# Pairing a three-helix minibinder with the helices of V-ATPase subunit E

## The site and its chemistry

The target is V-ATPase subunit E from *Clostridium*, possibly a single domain of it, a component of the stalk that links the two halves of a rotary ATPase. The site spans two helical segments, I86 to Y110 and L185 to E207. It poses a mixed problem: hydrophobic residues such as V94, I98, L192 and V196 want greasy partners, while the glutamates and lysines around them want opposite charges.

Target: MTSIEDKLKLFTKIVFSEIDEQFKKQEEKASSEINEILLKENAKLKNYKEKTIKDIEKKITAKQREKVSKVKMDTQRKLLNIKEEIITETIEEVKKGITEYSSTEEYGSYLLNEIKSLKSNEVLEVPESFILYLSEKDIEKYKEDIEEELKDISQSFNIKPSKVDIIGGFILEDEDKKFRIDNSLIHKIYELKEEVGTKVMDELNEEA

The binder is a 67-residue minibinder with three helices. Helix 3 supplied most of the starting contacts, with L50, W53, L54, V57 and F58 facing the hydrophobic surface. Helix 2 lay along the target's K199 to E207 stretch, and helix 1 reached Y101 through F4.

Starting binder: MRSFNRFLRRRLRRVRDEAERRNDRARNLFAIAEHIADRYLESDDPDGFLAAWLTIVFARKLLKAAS

Predicted starting complex, target first:
């Protein structure tokens, strides 16, 4: 090659080699910056993913607790309804049995003894004038015997049929309605139902 | 008065026989009911027979609901 051609080739080779070196340095710097950005962005994504999963787990746990609480409340409500149903059935069965009992001679003795006890009740002062309410059945069967017992208590009394079904027993009321004794069997059943239910359930808990 | 307590004790015996045929849980419920009913019947409360009767019937229906 002539000296001019050789010099041009050498100069061109040096210049392009220097340009190529600078381009490689810029490419390496750009690649390093891109990798640093990717590492930062990947770390942000990892933290965001972990936070999102944790928040979802927290929500699922809270929803599960809510479901369990609702099932417990529904179960307790069902148990209370069953207890109320059993109490209602108990009252109805006892009412039937007492209605049958009220037709017996043993009941007649019980009724007369309860009326006799009005004489000996030191706490209760029976008014001089009163109305005794009985079932129509008991009036038909026991009126004369009851009148005989009441003569020792008062000279002024009336025996009337009760308009409310009392099954048996009596209701005593003065004419001014200031004094009332409810000794009806139906009243006694309803008064005792809560006590008996509570006592049985308390004993069951103590035996557990 | 004494004859009515005998009637209630007969009903108790029937519930006891049924409970013993079922299982240990039924026997325990009957034992509790028998104890409570006896306390009512031994009391001087003129309403004790009603409370005992309610106890017997309540226990029997609890037994039936538990089966």
């Amino acid at each position: 090659m002539t000296s001019i051609e050789d010099k041009l080739k050498l100069f061109t080779k040096i210049v392009f080699s220097e340009i190529d070196e600078q381009f490689k340095k810029q490419e390496e710097k750009a690649s390093s910056e891109i990798n640093e950005i990717l590492l930062k962005e990947n770390a942000k994504l990892k933290n965001y993913k972990e936070k999102t999963i944790k928040d979802i787990e927290k929500k699922i746990t809270a929803k599960q607790r809510e479901k369990v609480s609702k099932v417990k409340m529904d179960t307790q409500r069902k148990l209370l309804n069953i207890k109320e149903e059993i109490i209602t059935e108990t009252i109805e069965e006892v009412k039937k049995g007492i209605t049958e009992y009220s037709s017996t001679e043993e009941y007649g003795s019980y009724l007369l003894n309860e009326i006799k006890s009005l004489k000996s009740n030191e706490v209760l002062e029976v008014p001089e004038s009163f109305i005794l309410y009985l079932s129509e059945k008991d009036i038909e069967k026991y009126k004369e015997d009851i009148e005989e017992e009441l003569k020792d208590i008062s000279q002024s009394f009336n025996i009337k049929p009760s308009k409310v079904d009392i099954i048996g027993g009596f209701i005593l009321e003065d004419e001014d309605k200031k004094f009332r004794i409810d000794n009806s069997l139906i009243h006694k059943i309803y008064e005792l139902k809560e006590e008996v239910g509570t006592k049985v359930m308390d004993e069951l808990n103590e035996e557990a | 008065m004494r004859s009515f307590n005998r009637f209630l004790r007969r009903r108790l015996r029937r519930v006891r026989d049924e409970a013993e045929r079922r299982n240990d849980r039924a026997r325990n419920l009957f034992a509790i009911a028998e104890h409570i009913a006896d306390r009512y019947l031994e009391s001087d409360d003129p309403d004790g027979f009603l409370a005992a009767w309610l106890t017997i019937v309540f226990a029997r229906k609890l037994l039936k609901a538990a089966s």

A structure prediction model produced all the structures and binding outcomes described here; none was measured. Each mutant carried two mutations and was compared with the parent sequence, meaning the best design up to that point.

## Helix 2 beside the glutamates, and the start of helix 3

Carrying H35R and P46I, the complex with the target was predicted to be more stable than the parent sequence, so both mutations were kept. On helix 2, H35 had only grazed the target's E203, whereas R35 formed salt bridges with E203 and E207. At the start of helix 3, P46 had made little contact, and I46 packed against the target's Y110 and K188. A positive side chain facing two glutamates probably helped, though the pair was never separated.

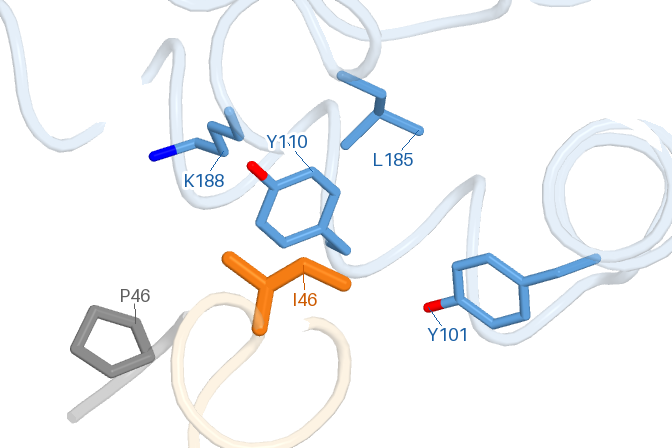
P46I with target residues Y101, Y110, L185 and K188, the old binder laid onto the new pose; the old side chain is gray, the new one orange and the target blue. These views use one predicted model apiece and draw its polar contacts as dashes; only those that persist from model to model count as bonds in the text.

## The center of helix 3

The A51V, L54Y mutant was expected to bind the target far less tightly than its parent sequence, and neither mutation was kept. In the parent, A51 touched the target's L192, and L54 sat among V94, L192 and V196. The model could not place the mutant reliably, so its new contacts can't be read. One plausible problem is tyrosine's polar hydroxyl in a hydrophobic setting.

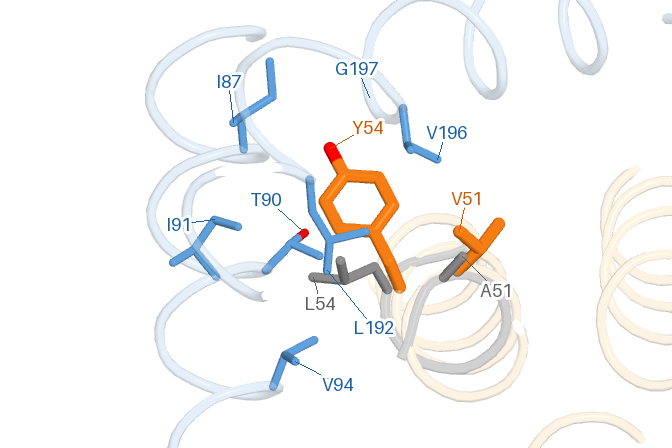
L54Y and A51V, with target residues I87, T90, I91, V94, L192, V196 and G197.

## Helix 2 along K199 to E207

Together, I32W and I36V were predicted to disfavor binding to the target, and the parent sequence stood. I32 had packed on the target's E203, L204 and E207. W32 instead met K199, V200 and E203, with a hydrogen bond to E203. I36 had covered K199, V200 and E203, but V36 held no steady contact, and R35 lost its salt bridge with E203. The smaller valine may simply have filled less space.

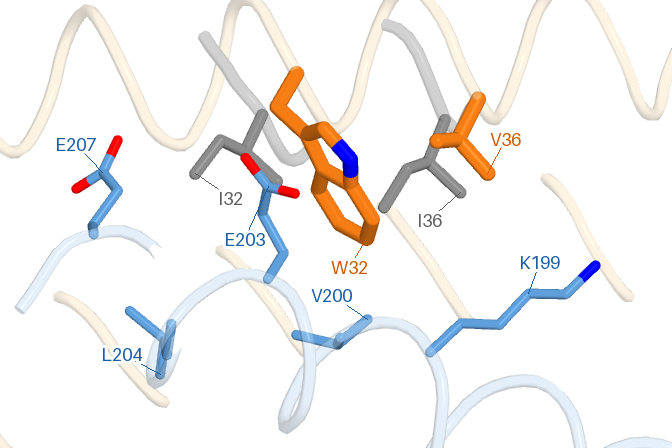
I32W and I36V, with target residues K199, V200, E203, L204 and E207.

## Helix 3 and its neighbors

The binder bearing L50F and F58Y was modelled as sticking to the target far worse than the parent sequence, and it was dropped. F50 kept the target's I98, K188 and I189 and gained L185, but lost L192. Y58 still met I86, I87, G197 and V200, exchanging M201 for T90. S3 also lost its hydrogen bond to E106. With so much contact retained, these changes don't explain the size of the drop.

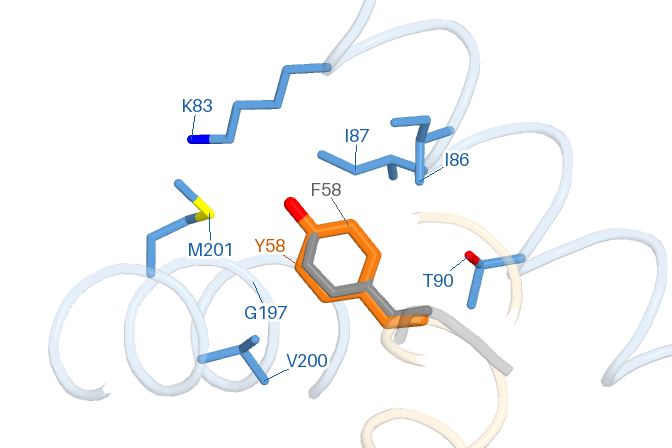
F58Y, with target residues K83, I86, I87, T90, G197, V200 and M201.

As for L29F with F49W, the binder ended up with worse predicted binding, and the parent sequence was retained. On helix 2, F29 packed on the target's L204 just as L29 had. On helix 3, F49 had only brushed I98, and W49 found no steady partner. Contacts from A51 to L192 and from F58 to I87 also disappeared. The larger rings may have been hard to accommodate, but the contacts don't settle it.

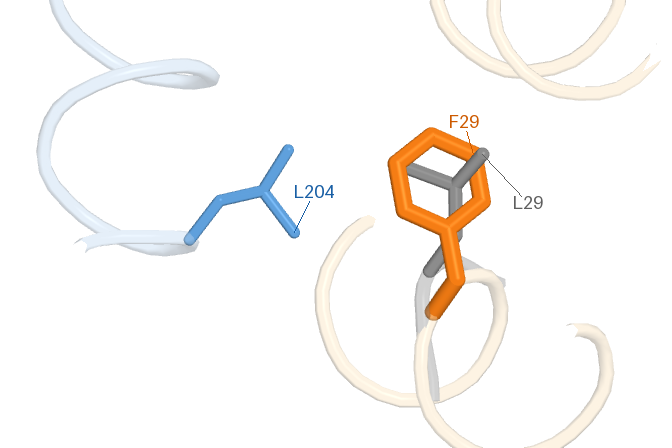
L29F, with target residue L204.

Predicted binding to the target, given A51I and A65L, dropped sharply, and the parent sequence was left unchanged. A51 had rested on the target's L192; I51 packed on E195 and V196 instead. Near the end of helix 3, L65 gained firmer packing on I86. Elsewhere, I36 lost K199 and Y40 lost V196. The bulkier side chain at position 51 may have disturbed the fit between the helices.

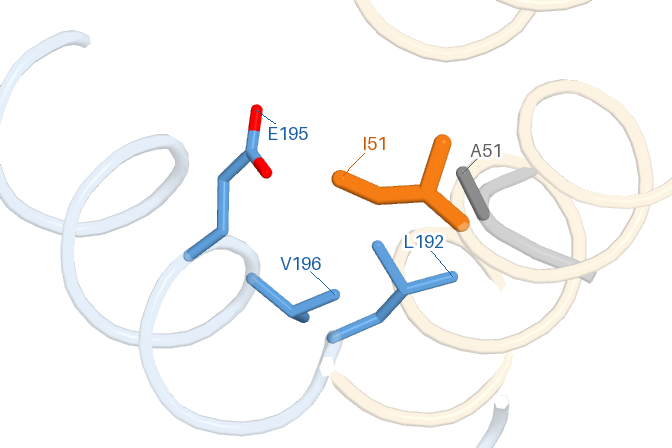
A51I, with target residues L192, E195 and V196.

## The charged edge of helix 2 and the ends of the interface

Carrying R35K and L54E, the complex was computed to be far less stable than the parent sequence, and neither mutation went forward. R35 had bridged the target's E203 and E207, and L54 had packed on V94, L192 and V196. No trustworthy placement emerged for the mutant. Lysine preserves the positive charge at 35, so a likelier difficulty is the negative charge that L54E brought to a hydrophobic patch, although the two were not tested apart.

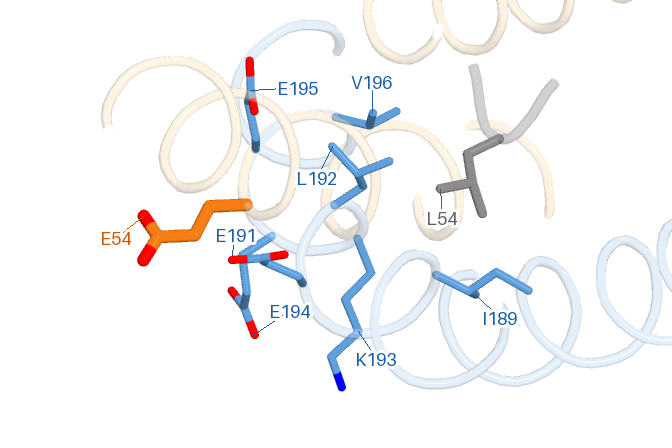
L54E laid onto the earlier design's pose, with target residues I189, E191, L192, K193, E194, E195 and V196.

The N28E, L29I mutant was expected to bind the target about as well as its parent sequence, which was kept. N28 had lightly touched the target's E207; E28 placed a second negative charge near it. I29 met L204 more loosely than L29 had, and L50 lost L192. Position 28 contributed little to begin with, which may be why the unfavorable charge cost so little.

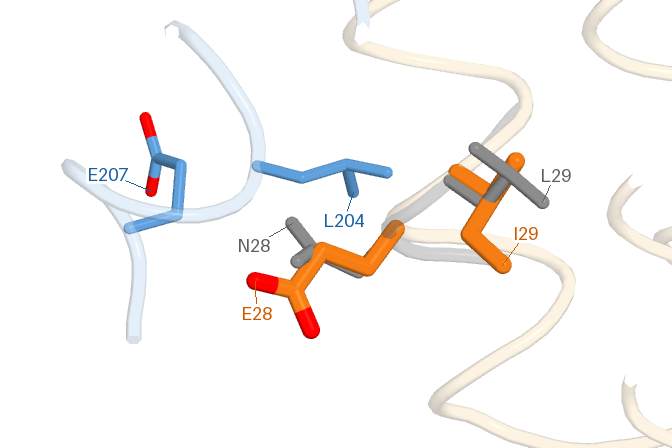
L29I and N28E, with target residues L204 and E207.

R11I and L62I were predicted to have a neutral influence on binding to the target, and they were not carried forward. R11, on helix 1, gave up its salt bridge with the target's E93, and I11 made no steady contact. L62 and I62 both sat loosely at the edge, while A65 gained packing on I86. The binder's K61 also paired with E93, which may have softened the loss.

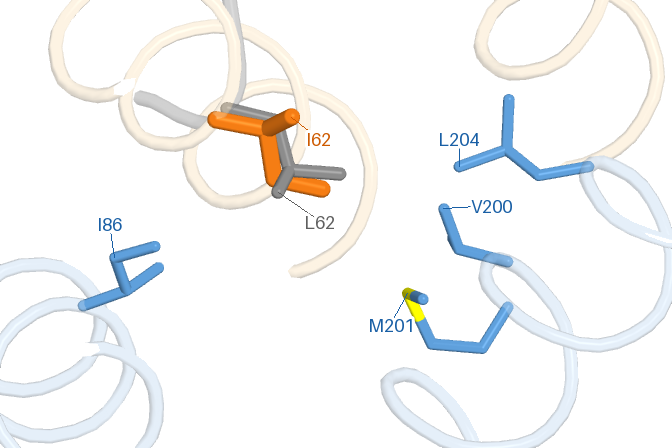
L62I, with target residues I86, V200, M201 and L204.

## Helix 1 near E106, and the aromatic position on helix 3

The binder bearing F4R and W53F was predicted to stick to the target better than the parent sequence, and both mutations were kept. F4 had packed on the target's Y101. R4 retained that packing and added a hydrogen bond to Y101 and a salt bridge with E106. F53 kept all of W53's partners: V94, G97 and I98. The new charge pairing is a reasonable explanation, but the mutations came together.

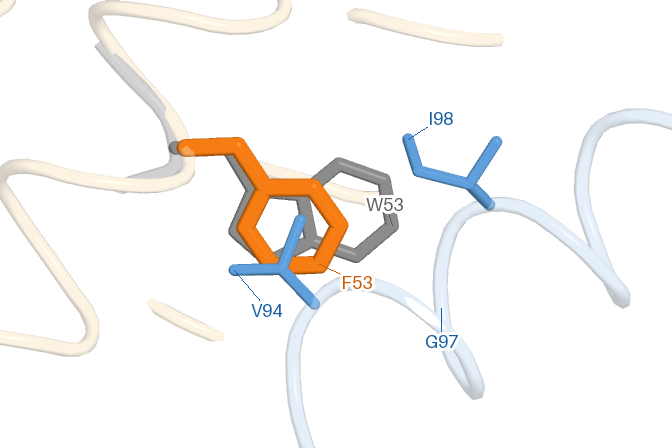
W53F, with target residues V94, G97 and I98.

As for I32E with F58N, the binder ended up with far worse predicted binding, and the parent sequence stayed in place. I32 had packed on the target's E203, L204 and E207, and F58 on I86, G197, V200 and M201. The mutant had no dependable modelled placement. Setting a glutamate beside two others invites repulsion, while asparagine is a smaller, polar replacement for an aromatic ring.

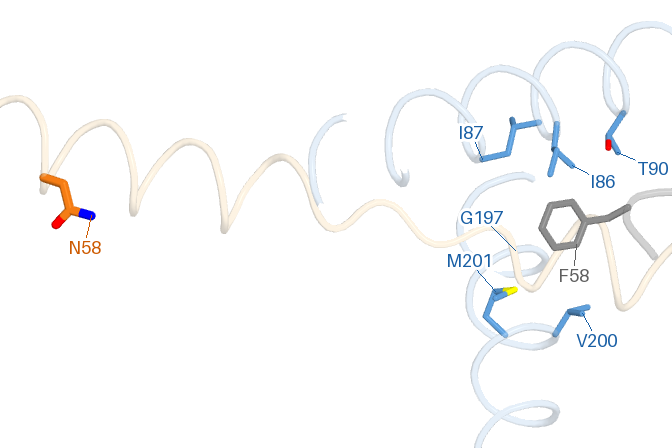
F58N laid onto the earlier design's pose, with target residues I86, I87, T90, G197, V200 and M201.

Predicted binding to the target, given R2S and L50I, stayed level, so the parent sequence was not replaced. R2 had packed on the target's E106, which S2 only grazed. I50 kept K188, gave up I98, and gained I189 and L192. Losses near helix 1 may have been balanced by the branched side chain's new hydrophobic contacts.

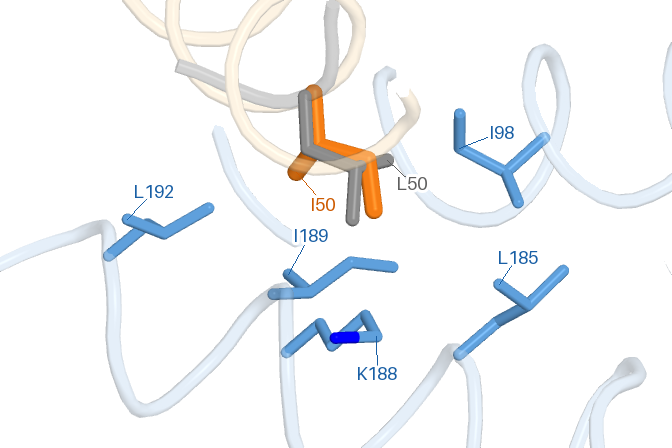
L50I, with target residues I98, L185, K188, I189 and L192.

## Helix 3 around K188, and the flank of helix 2

Carrying D47M and F58S, the complex was predicted to be less stable than the parent sequence, and the mutations were set aside. D47 had formed a salt bridge with the target's K188; M47 packed on K188 and L192 instead. F58 had packed on I86, G197, V200 and M201, while S58 made only slight contact with T90, V196 and M201. Losing a charge pair and a large aromatic side chain could each have contributed.

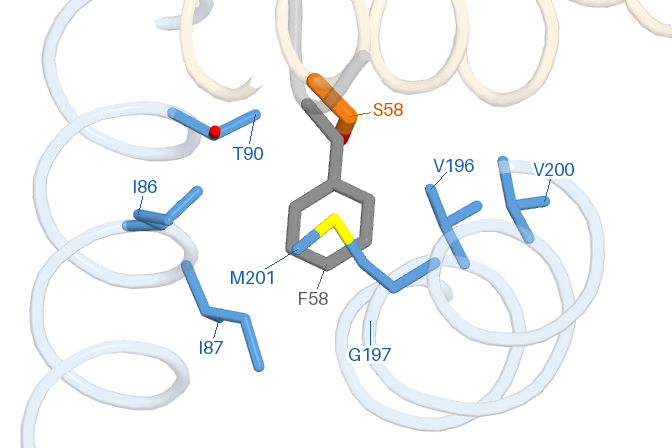
F58S, with target residues I86, I87, T90, V196, G197, V200 and M201.

The I46F, K61S mutant was expected to bind the target about as well as its parent sequence, which again remained. F46 kept the target's Y110, L185 and K188 and added Y101. S61 exchanged packing on E89 and a salt bridge with E93 for a hydrogen bond to T90. The extra aromatic contact may have offset the lost charge pair.

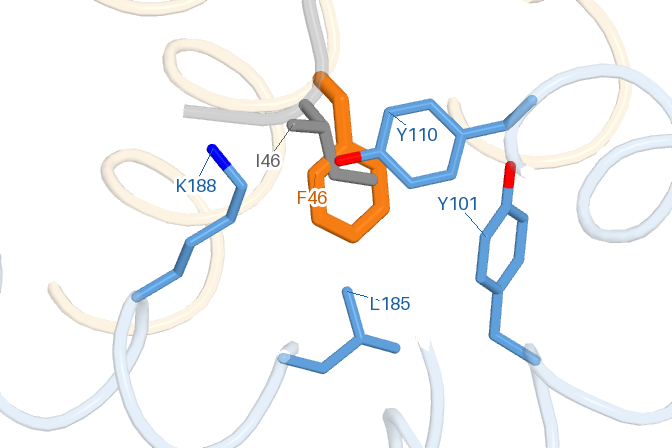
I46F, with target residues Y101, Y110, L185 and K188.

A33L and L50I were together predicted to favor binding to the target, and both entered the design. A33, on helix 2, had no steady contact, whereas L33 packed on the target's V200. I50 again exchanged I98 for I189 and L192 while keeping K188. L29 lost L204, and F58 lost G197 and V200. Since L50I had left binding level alongside R2S, the added hydrophobic reach of A33L is a likely contributor, though not an isolated one.

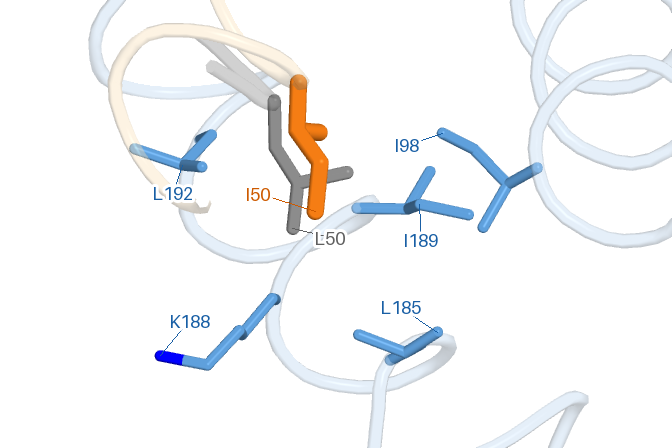
L50I, with target residues I98, L185, K188, I189 and L192.

## The final interface

This last mutant was the best design overall, with predicted binding far stronger than the starting binder's. It carries F4R, A33L, H35R, P46I, L50I and W53F.

Final binder: MRSRNRFLRRRLRRVRDEAERRNDRARNLFAILERIADRYLESDDIDGFIAAFLTIVFARKLLKAAS

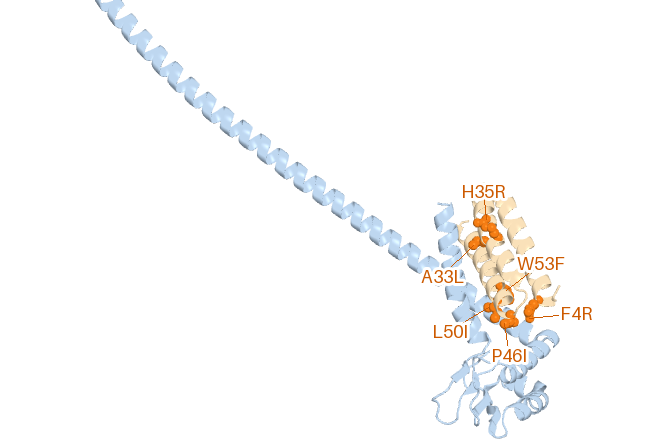
The whole final complex, with the target pale blue, the binder pale orange, and the side chains that differ from the start shown as orange spheres.

## What this target wants from a binder

The predictions favor a hydrophobic helix 3 with charged residues at its margins. Position 54 wants leucine against V94, L192 and V196: tyrosine and glutamate both appeared in much weaker mutants. Position 58 seems to want phenylalanine, since tyrosine, asparagine and serine all came with losses. Position 51 is best left as alanine, as valine and isoleucine both accompanied large drops. Position 50 accepts leucine or isoleucine, with phenylalanine doubtful, and phenylalanine serves well at 53. All these mutations were paired, so their individual effects remain uncertain.

On helix 2, isoleucine at 32 looks preferable to tryptophan or glutamate, and L33 adds contact with V200. Charges should complement the target: arginine at 4 toward E106, arginine at 35 toward E203, and aspartate at 47 toward K188. The pairings with E93 look less critical, because mutants lacking R11 or K61 held level. The main things to avoid are polar or acidic side chains against the hydrophobic patch, added bulk at position 51, and glutamate facing the target's own glutamates at position 32.